Changes to a minibinder against a Reichenbachiellaceae response regulator

The target is a response regulator receiver domain-containing protein from Reichenbachiellaceae, possibly just one domain of it.

Target sequence: METLTAEERAERRAARRAARQAARVEKEYTILYVDDEMPNLRGFKSTFRRLYNVHTALGPQEALEVIKKEKIDLIVTDHRMPHMSGVELLKDVFSSHPEMKRMILSGFIKRADLYETIGDFGIHDFVTKPWDFDDLNAIFQRILTTDAEVKDFSKLG

Starting binder: MKRVTPEERAEFRAALREFRRYMNSDDPRDQRRADRALRKMTYLSNRYIGGPGGRELRRIYREAMAQ

The predicted pose of the binder on its target:
Amino acid sequence: METLTAEERAERRAARRAARQAARVEKEYTILYVDDEMPNLRGFKSTFRRLYNVHTALGPQEALEVIKKEKIDLIVTDHRMPHMSGVELLKDVFSSHPEMKRMILSGFIKRADLYETIGDFGIHDFVTKPWDFDDLNAIFQRILTTDAEVKDFSKLG
Amino acid sequence: MKRVTPEERAEFRAALREFRRYMNSDDPRDQRRADRALRKMTYLSNRYIGGPGGRELRRIYREAMAQ
């Protein structure tokens, strides 16, 4: 016969609540990562799949197909890809899914081109490779858990 | 229609000066400075997406970059 004190029951309830809360965060948000190099897709998915529902796409065309089939909260794309840049992909995403959060993750940024192009539709952040897990996840959490509108990200970073 | 405040305009111009100063450097510290400036410019522009404020900030950018 199991006998629990009130304190033990409260501790079990608190632990269960915390686990559910953590699981809800991991299950609640879906990230699509787009890159034309398979090792980058595998690395991203391996790193983040326990925290988020992660989809990957090997390039912009596959990304557009995934978006038709799945609800995506945040699209994260490399910029330098054949046939269509990450910025061009995000412009298309803004046109069709303006509610989706948009982010660039790139090893090379032509910074002058980036600002000029993004000014037409906006992005929520950009990060250069190589990325650090804690820094990148903090950005994801900020973007995903903040109000839906593109607002004051400087206060969160 | 929402317009850029004088304070925001000054802030954008200051960030743009920093961006121009460091954007072409190969030094990693300068690259980080350029990225920080670009983030500030992007943040300010995001507040005015689709309106005259965004057009004004892009005009300021283009004029500076043409120098």

All structures and effects here are computational, so each outcome reflects a prediction rather than an assay.

Design 1. Phe19→Gln and Tyr61→Ser reduce predicted binding relative to the template, the best binder so far (here the starting one). No reliable pose emerges. In the template, Phe19 in helix 1 covers target Arg111 and Ala112, while Tyr61 in helix 3 lies against target Tyr115 and hydrogen-bonds to the Ala112 backbone. Smaller polar residues probably leave this surface exposed.

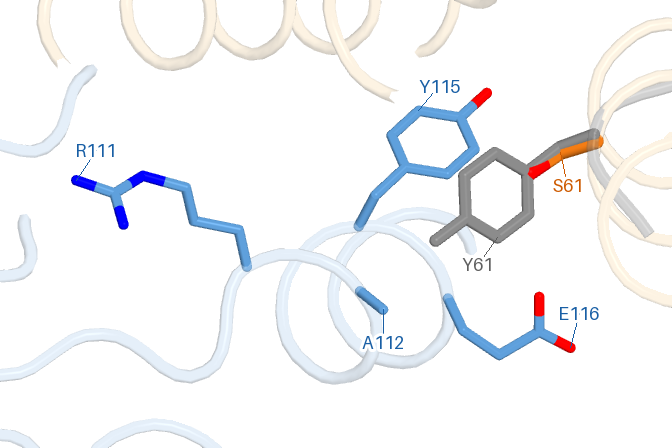
Tyr61→Ser overlaid on the template pose near target Arg111, Ala112, Tyr115 and Glu116, with the old side chain gray, the new one orange and target residues blue. These views use one predicted model apiece and draw its polar contacts as dashes; the text follows the consensus of the predictions, so the two can differ.

Design 2. Ser45→Pro with Met65→Ala is a predicted loss, and the binder's placement is uncertain. Met65 only grazes target Ala112, but Ser45 hydrogen-bonds to target Tyr115. Proline lacks that hydroxyl and may also distort helix 2.

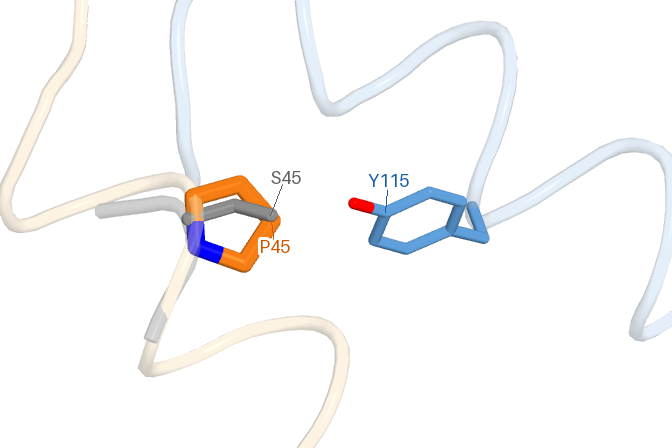
Ser45→Pro overlaid on the template pose beside target Tyr115.

Design 3. Asp35→Tyr and Arg39→Phe are disfavored by the calculation, which finds no dependable pose. The original helix 2 residues flank target Phe126 and form salt bridges, Asp35 to target Arg111 and Arg39 to target Asp125. Neutral rings can replace neither charge pair, a likely cost.

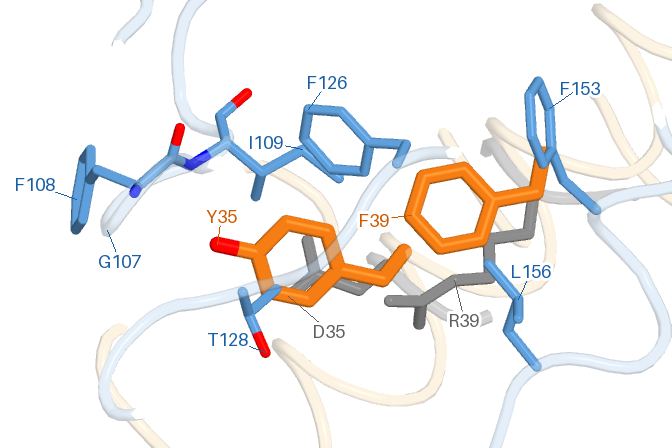
Asp35→Tyr and Arg39→Phe with target Phe108, Ile109, Phe126 and Thr128.

Design 4. With Leu38→Lys and Leu57→Arg, the binder is predicted to bind worse and cannot be placed reliably. Leu38 in helix 2 nestles among target Arg111, Tyr115 and Phe126, whereas Leu57 only brushes Tyr115. Lysine would put a positive charge in a largely nonpolar site beside an arginine.

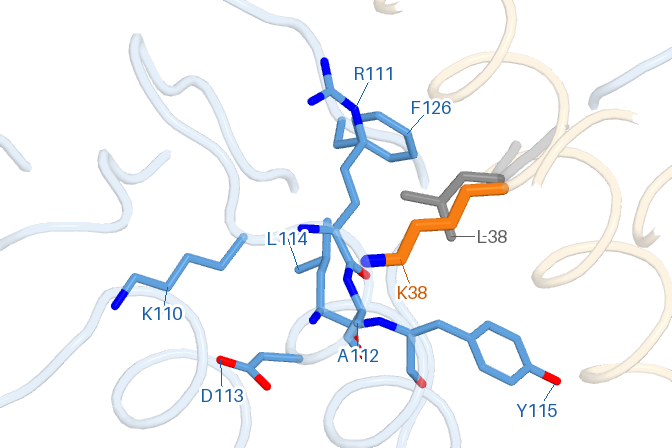
Leu38→Lys overlaid on the template pose near target Arg111, Tyr115 and Phe126.

Design 5. Met23→Ala and Pro28→Arg leave predicted binding about unchanged, though the pose is doubtful. Loop residue Met23 rests on target Ala112, and Pro28 has no consistent target contact. Neither appears essential, and the template stays.

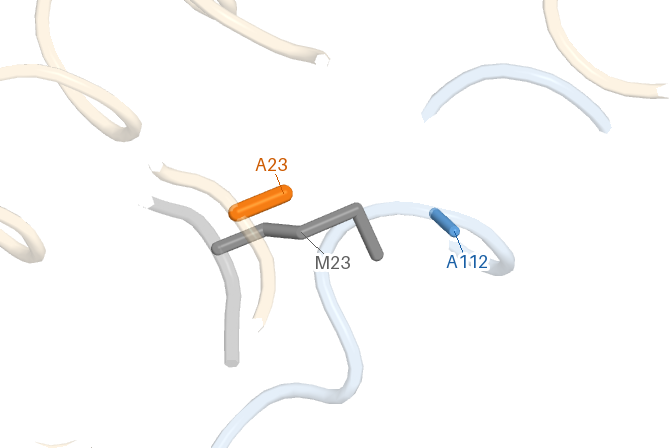
Met23→Ala beside target Ala112.

Design 6. Arg39→Met and Arg58→Tyr are predicted to diminish binding, with no trustworthy pose. Arg39 pairs with target Asp125 and Arg58 in helix 3 with target Asp120, and they hydrogen-bond to the target backbone at Phe126 and Gly119, respectively. Neutral replacements presumably suit these acidic sites less well.

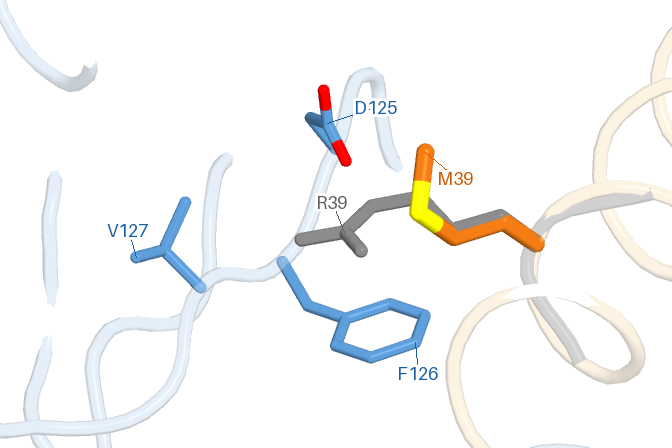
Arg39→Met overlaid on the template pose near target Asp125, Phe126 and Val127.

Design 7. Met23→Leu plus Leu38→His gives a predicted loss and an unresolved pose. The first change keeps a nonpolar residue by target Ala112. The second puts a polar ring where leucine meets target Tyr115 and Phe126, making it the likelier cause, though it is not tested alone.

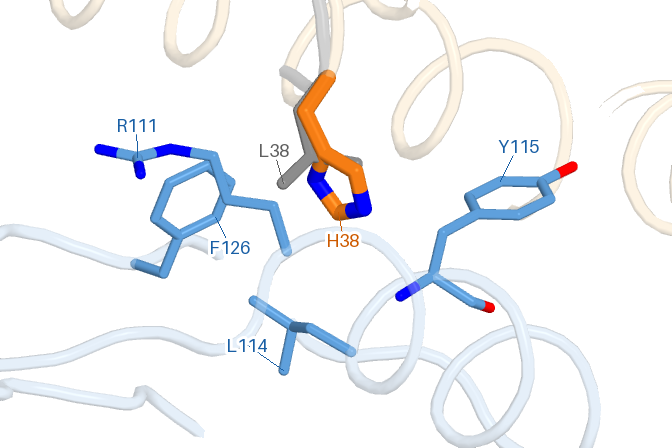
Leu38→His overlaid on the template pose near target Arg111, Leu114, Tyr115 and Phe126.

Design 8. After Phe12→His and Arg62→Met, predicted binding is reduced and the docking is unclear. Phe12 in helix 1 lies against target Tyr115, and Arg62 in helix 3 forms a salt bridge with target Glu116. Either the more polar ring or the missing charge could be responsible.

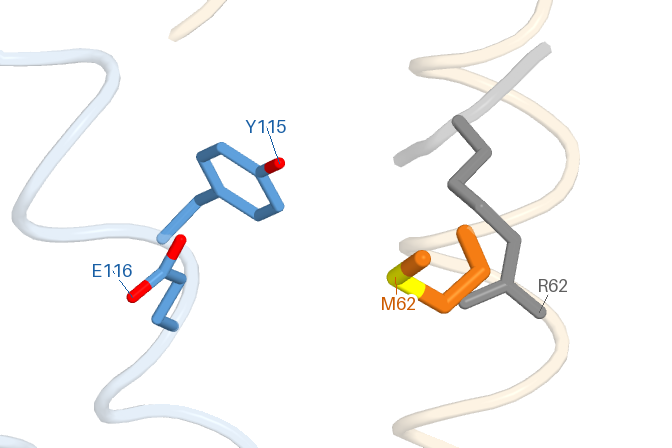
Arg62→Met near target Tyr115 and Glu116.

Design 9. Met23→Asp and Thr42→Ile produce a large predicted gain. Asp23 trades methionine's contact with target Ala112 for a salt bridge to target Arg111, which binder Ala34 now also touches. In helix 2, Thr42 only skimmed target Tyr115 and Ile123, but Ile42 fits against both, plus Ile118 and Phe126. Charge pairing and fuller hydrophobic packing may each contribute. This becomes the template.

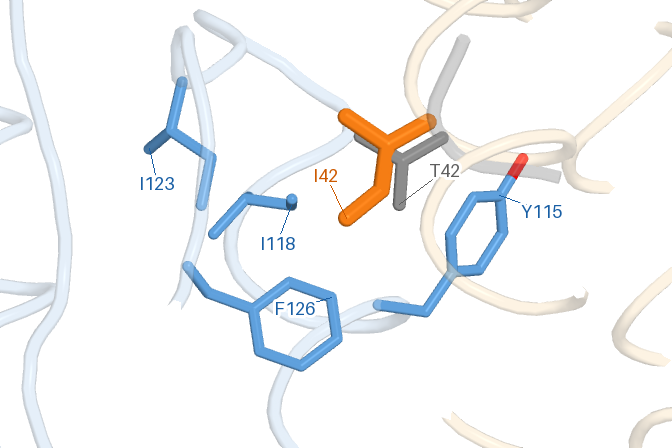
Thr42→Ile among target Tyr115, Ile118, Ile123 and Phe126.

Design 10. Asp23→Asn and Ala34→Phe make little difference to predicted binding. Asn23 gives up the salt bridge to target Arg111, while Phe34 extends alanine's contact with Arg111 to Ala112. Binder Leu38 reaches target Leu114, but Phe19 loses Arg111, Tyr61 its backbone hydrogen bond and Arg62 its salt bridge. New packing may offset these losses. Neither change is kept.

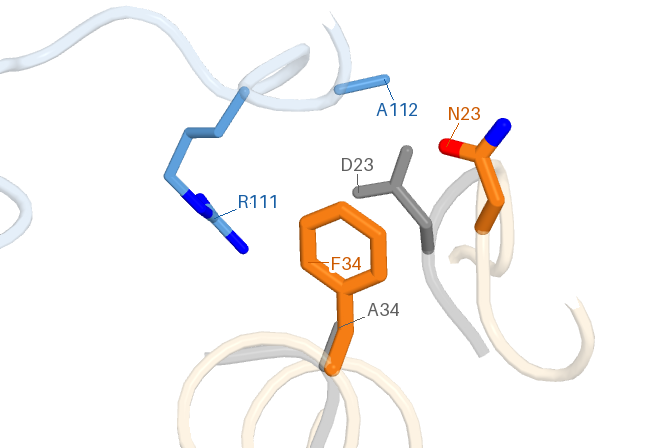
Ala34→Phe and Asp23→Asn beside target Arg111 and Ala112.

Design 11. Ala34→Glu with Met41→Trp is strongly disfavored by the calculation, and no convincing pose forms. Tryptophan may be too bulky where Met41 in helix 2 meets target Tyr115. Glu34 could pair with target Arg111, but might instead repel the binder's own Asp23 and Asp35.

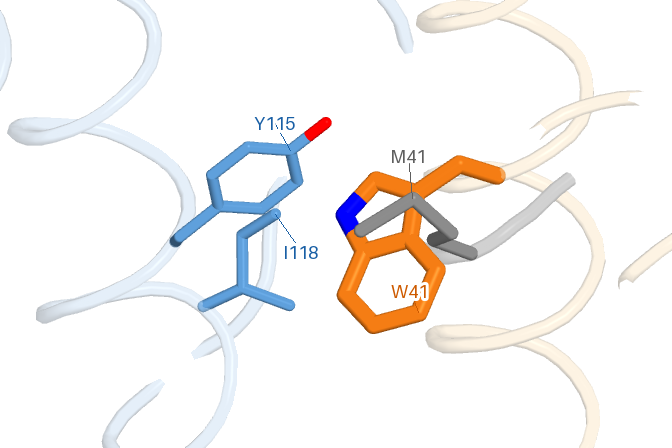
Met41→Trp near target Tyr115 and Ile118.

Design 12. Phe12→Trp and Arg58→Lys are predicted to diminish binding. Trp12 stays against target Tyr115 and adds a hydrogen bond to it. Lys58 retains the salt bridge to target Asp120, but leaves Gly119 and bonds to the Glu116 backbone instead. Arginine's broader head may fit better, although the contacts offer no clear explanation.

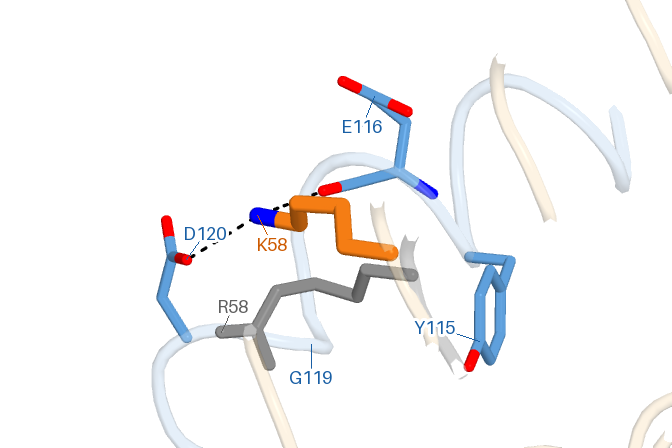
Arg58→Lys with target Tyr115, Glu116, Gly119 and Asp120.

Design 13. Met41→Ile and Tyr61→Phe give a predicted loss. Ile41 still touches target Tyr115. Phe61 contacts target Ala112, Tyr115 and Glu116, but lacks tyrosine's hydrogen bond to the Ala112 backbone. Binder Arg58 gains Tyr115, while Ile42 loses target Ile123. The missing hydroxyl or this repacking may account for the drop.

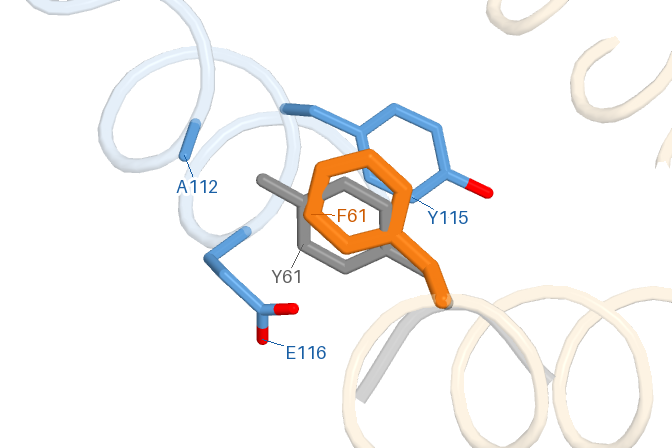
Tyr61→Phe beside target Ala112, Tyr115 and Glu116.

Design 14. With Phe19→Tyr and Tyr61→Leu, the binder is predicted to bind much worse. Tyr19 loses target Ala112 and hardly reaches Arg111. Leu61 keeps target Tyr115 and adds Ile118, but drops the Ala112 hydrogen bond. The pose shifts, moving binder Phe12 from Tyr115 to Ile118 and breaking Asp35's salt bridge to Arg111. The original pair seems to help position the binder.

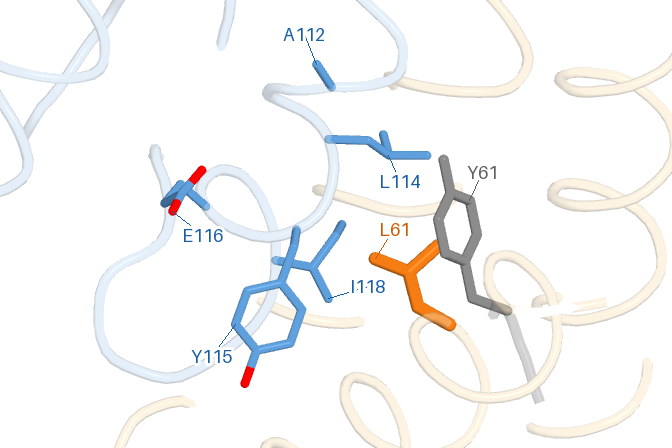
Tyr61→Leu with target Ala112, Tyr115, Glu116 and Ile118.

Design 15. Asp35→Ile and Arg39→His sharply reduce predicted binding. Both still touch target Phe126, Ile35 contacts target Arg111, and His39 hydrogen-bonds to target Asp125 and the Phe126 backbone. Both salt bridges are gone, however. Together with design 3, this suggests that packing and hydrogen bonds substitute poorly for these charges.

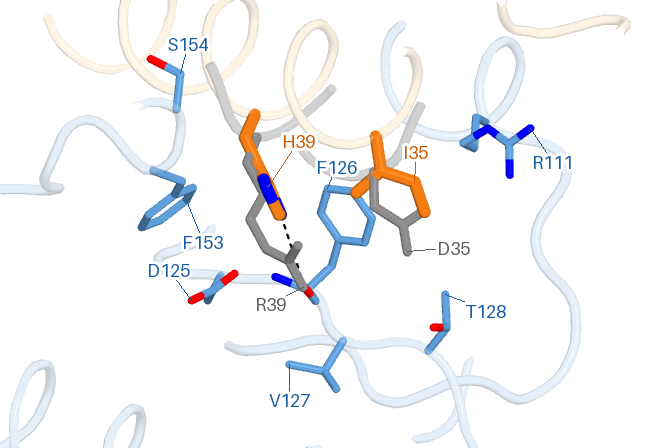
Arg39→His and Asp35→Ile near target Arg111, Asp125, Phe126 and Thr128.

Design 16. Lys2→Arg and Phe19→Leu are predicted to boost binding. Position 2 has no lasting target contact with either residue, and Leu19 covers target Arg111 and Ala112 as phenylalanine did. Binder Asp23 gains hydrogen bonds to the backbone of both, and Asn24 one to target Lys110, though Arg62 loses its salt bridge. The smaller leucine may let the loop settle closer. Both changes enter the template.

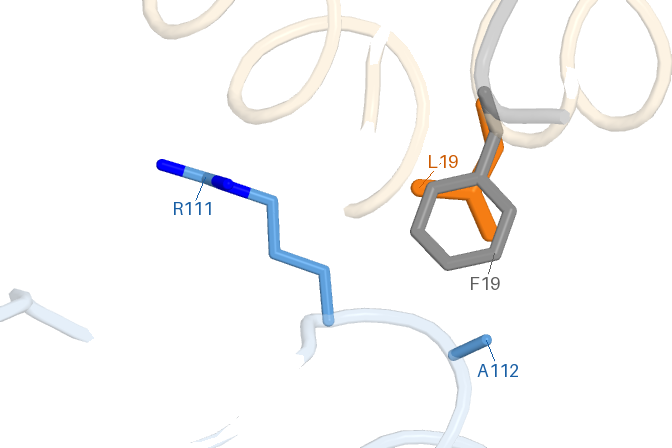
Phe19→Leu beside target Arg111 and Ala112.

Design 17. Gln31→Met and Tyr43→Phe, both in helix 2, improve predicted binding. Position 31 only grazes target Arg111, before and after. Phe43 gives up tyrosine's contacts with target Val150, Lys151 and Asp152, and binder Lys40 loses its salt bridge to Asp152. Binder Asp35 gains a hydrogen bond to target Thr128, and Tyr61 one to target Glu116. The changed residues' own contacts do not explain the gain. Both changes are kept.

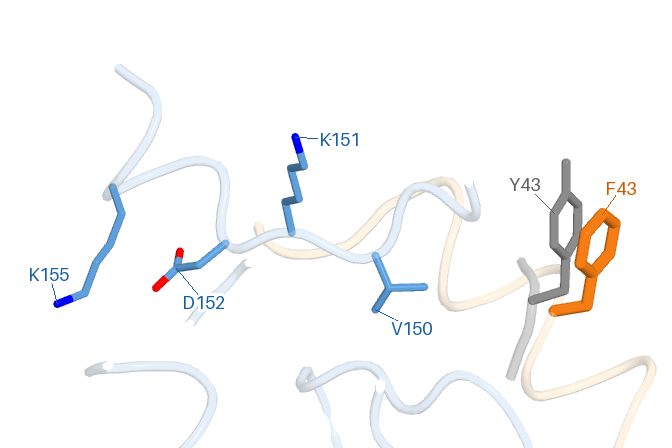
Tyr43→Phe with target Val150, Lys151, Asp152 and Lys155.

The best binder is design 17, carrying Lys2→Arg, Phe19→Leu, Met23→Asp, Gln31→Met, Thr42→Ile and Tyr43→Phe. It has a confidently modelled interface and is predicted to bind far better than the start.

Final sequence: MRRVTPEERAEFRAALRELRRYDNSDDPRDMRRADRALRKMIFLSNRYIGGPGGRELRRIYREAMAQ

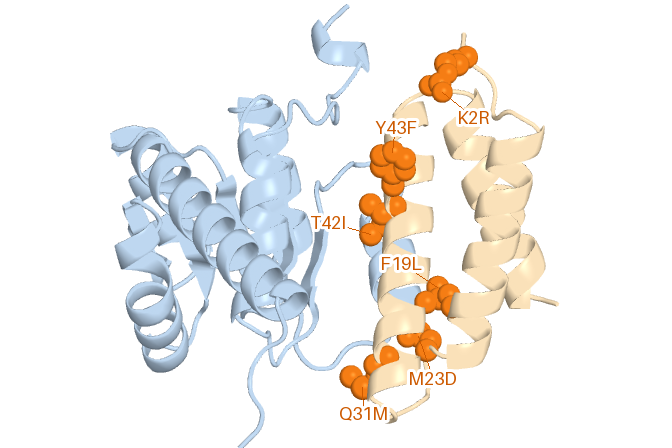
The whole final complex, with the target pale blue, the binder pale orange and side chains that differ from the start as orange spheres.

The predictions favor a nonpolar center, with binder Phe12, Leu38, Met41 and Ile42 covering target Tyr115, Ile118, Ile123 and Phe126, and Leu19 against target Arg111 and Ala112. Around it they favor complementary charges: Asp23 and Asp35 facing target Arg111, Arg39 facing Asp125 and Arg58 facing Asp120. Binder Ser45 and Tyr61 supply hydrogen bonds to target Tyr115 and the Ala112 backbone, while contact from position 43 appears dispensable.

The calculations disfavor designs with polar or charged residues at binder position 38, proline at 45, tryptophan at 41, neutral residues at 35 and 39, or replacements for Arg58 and Tyr61. Since every design changes two residues, each single-position preference remains an inference.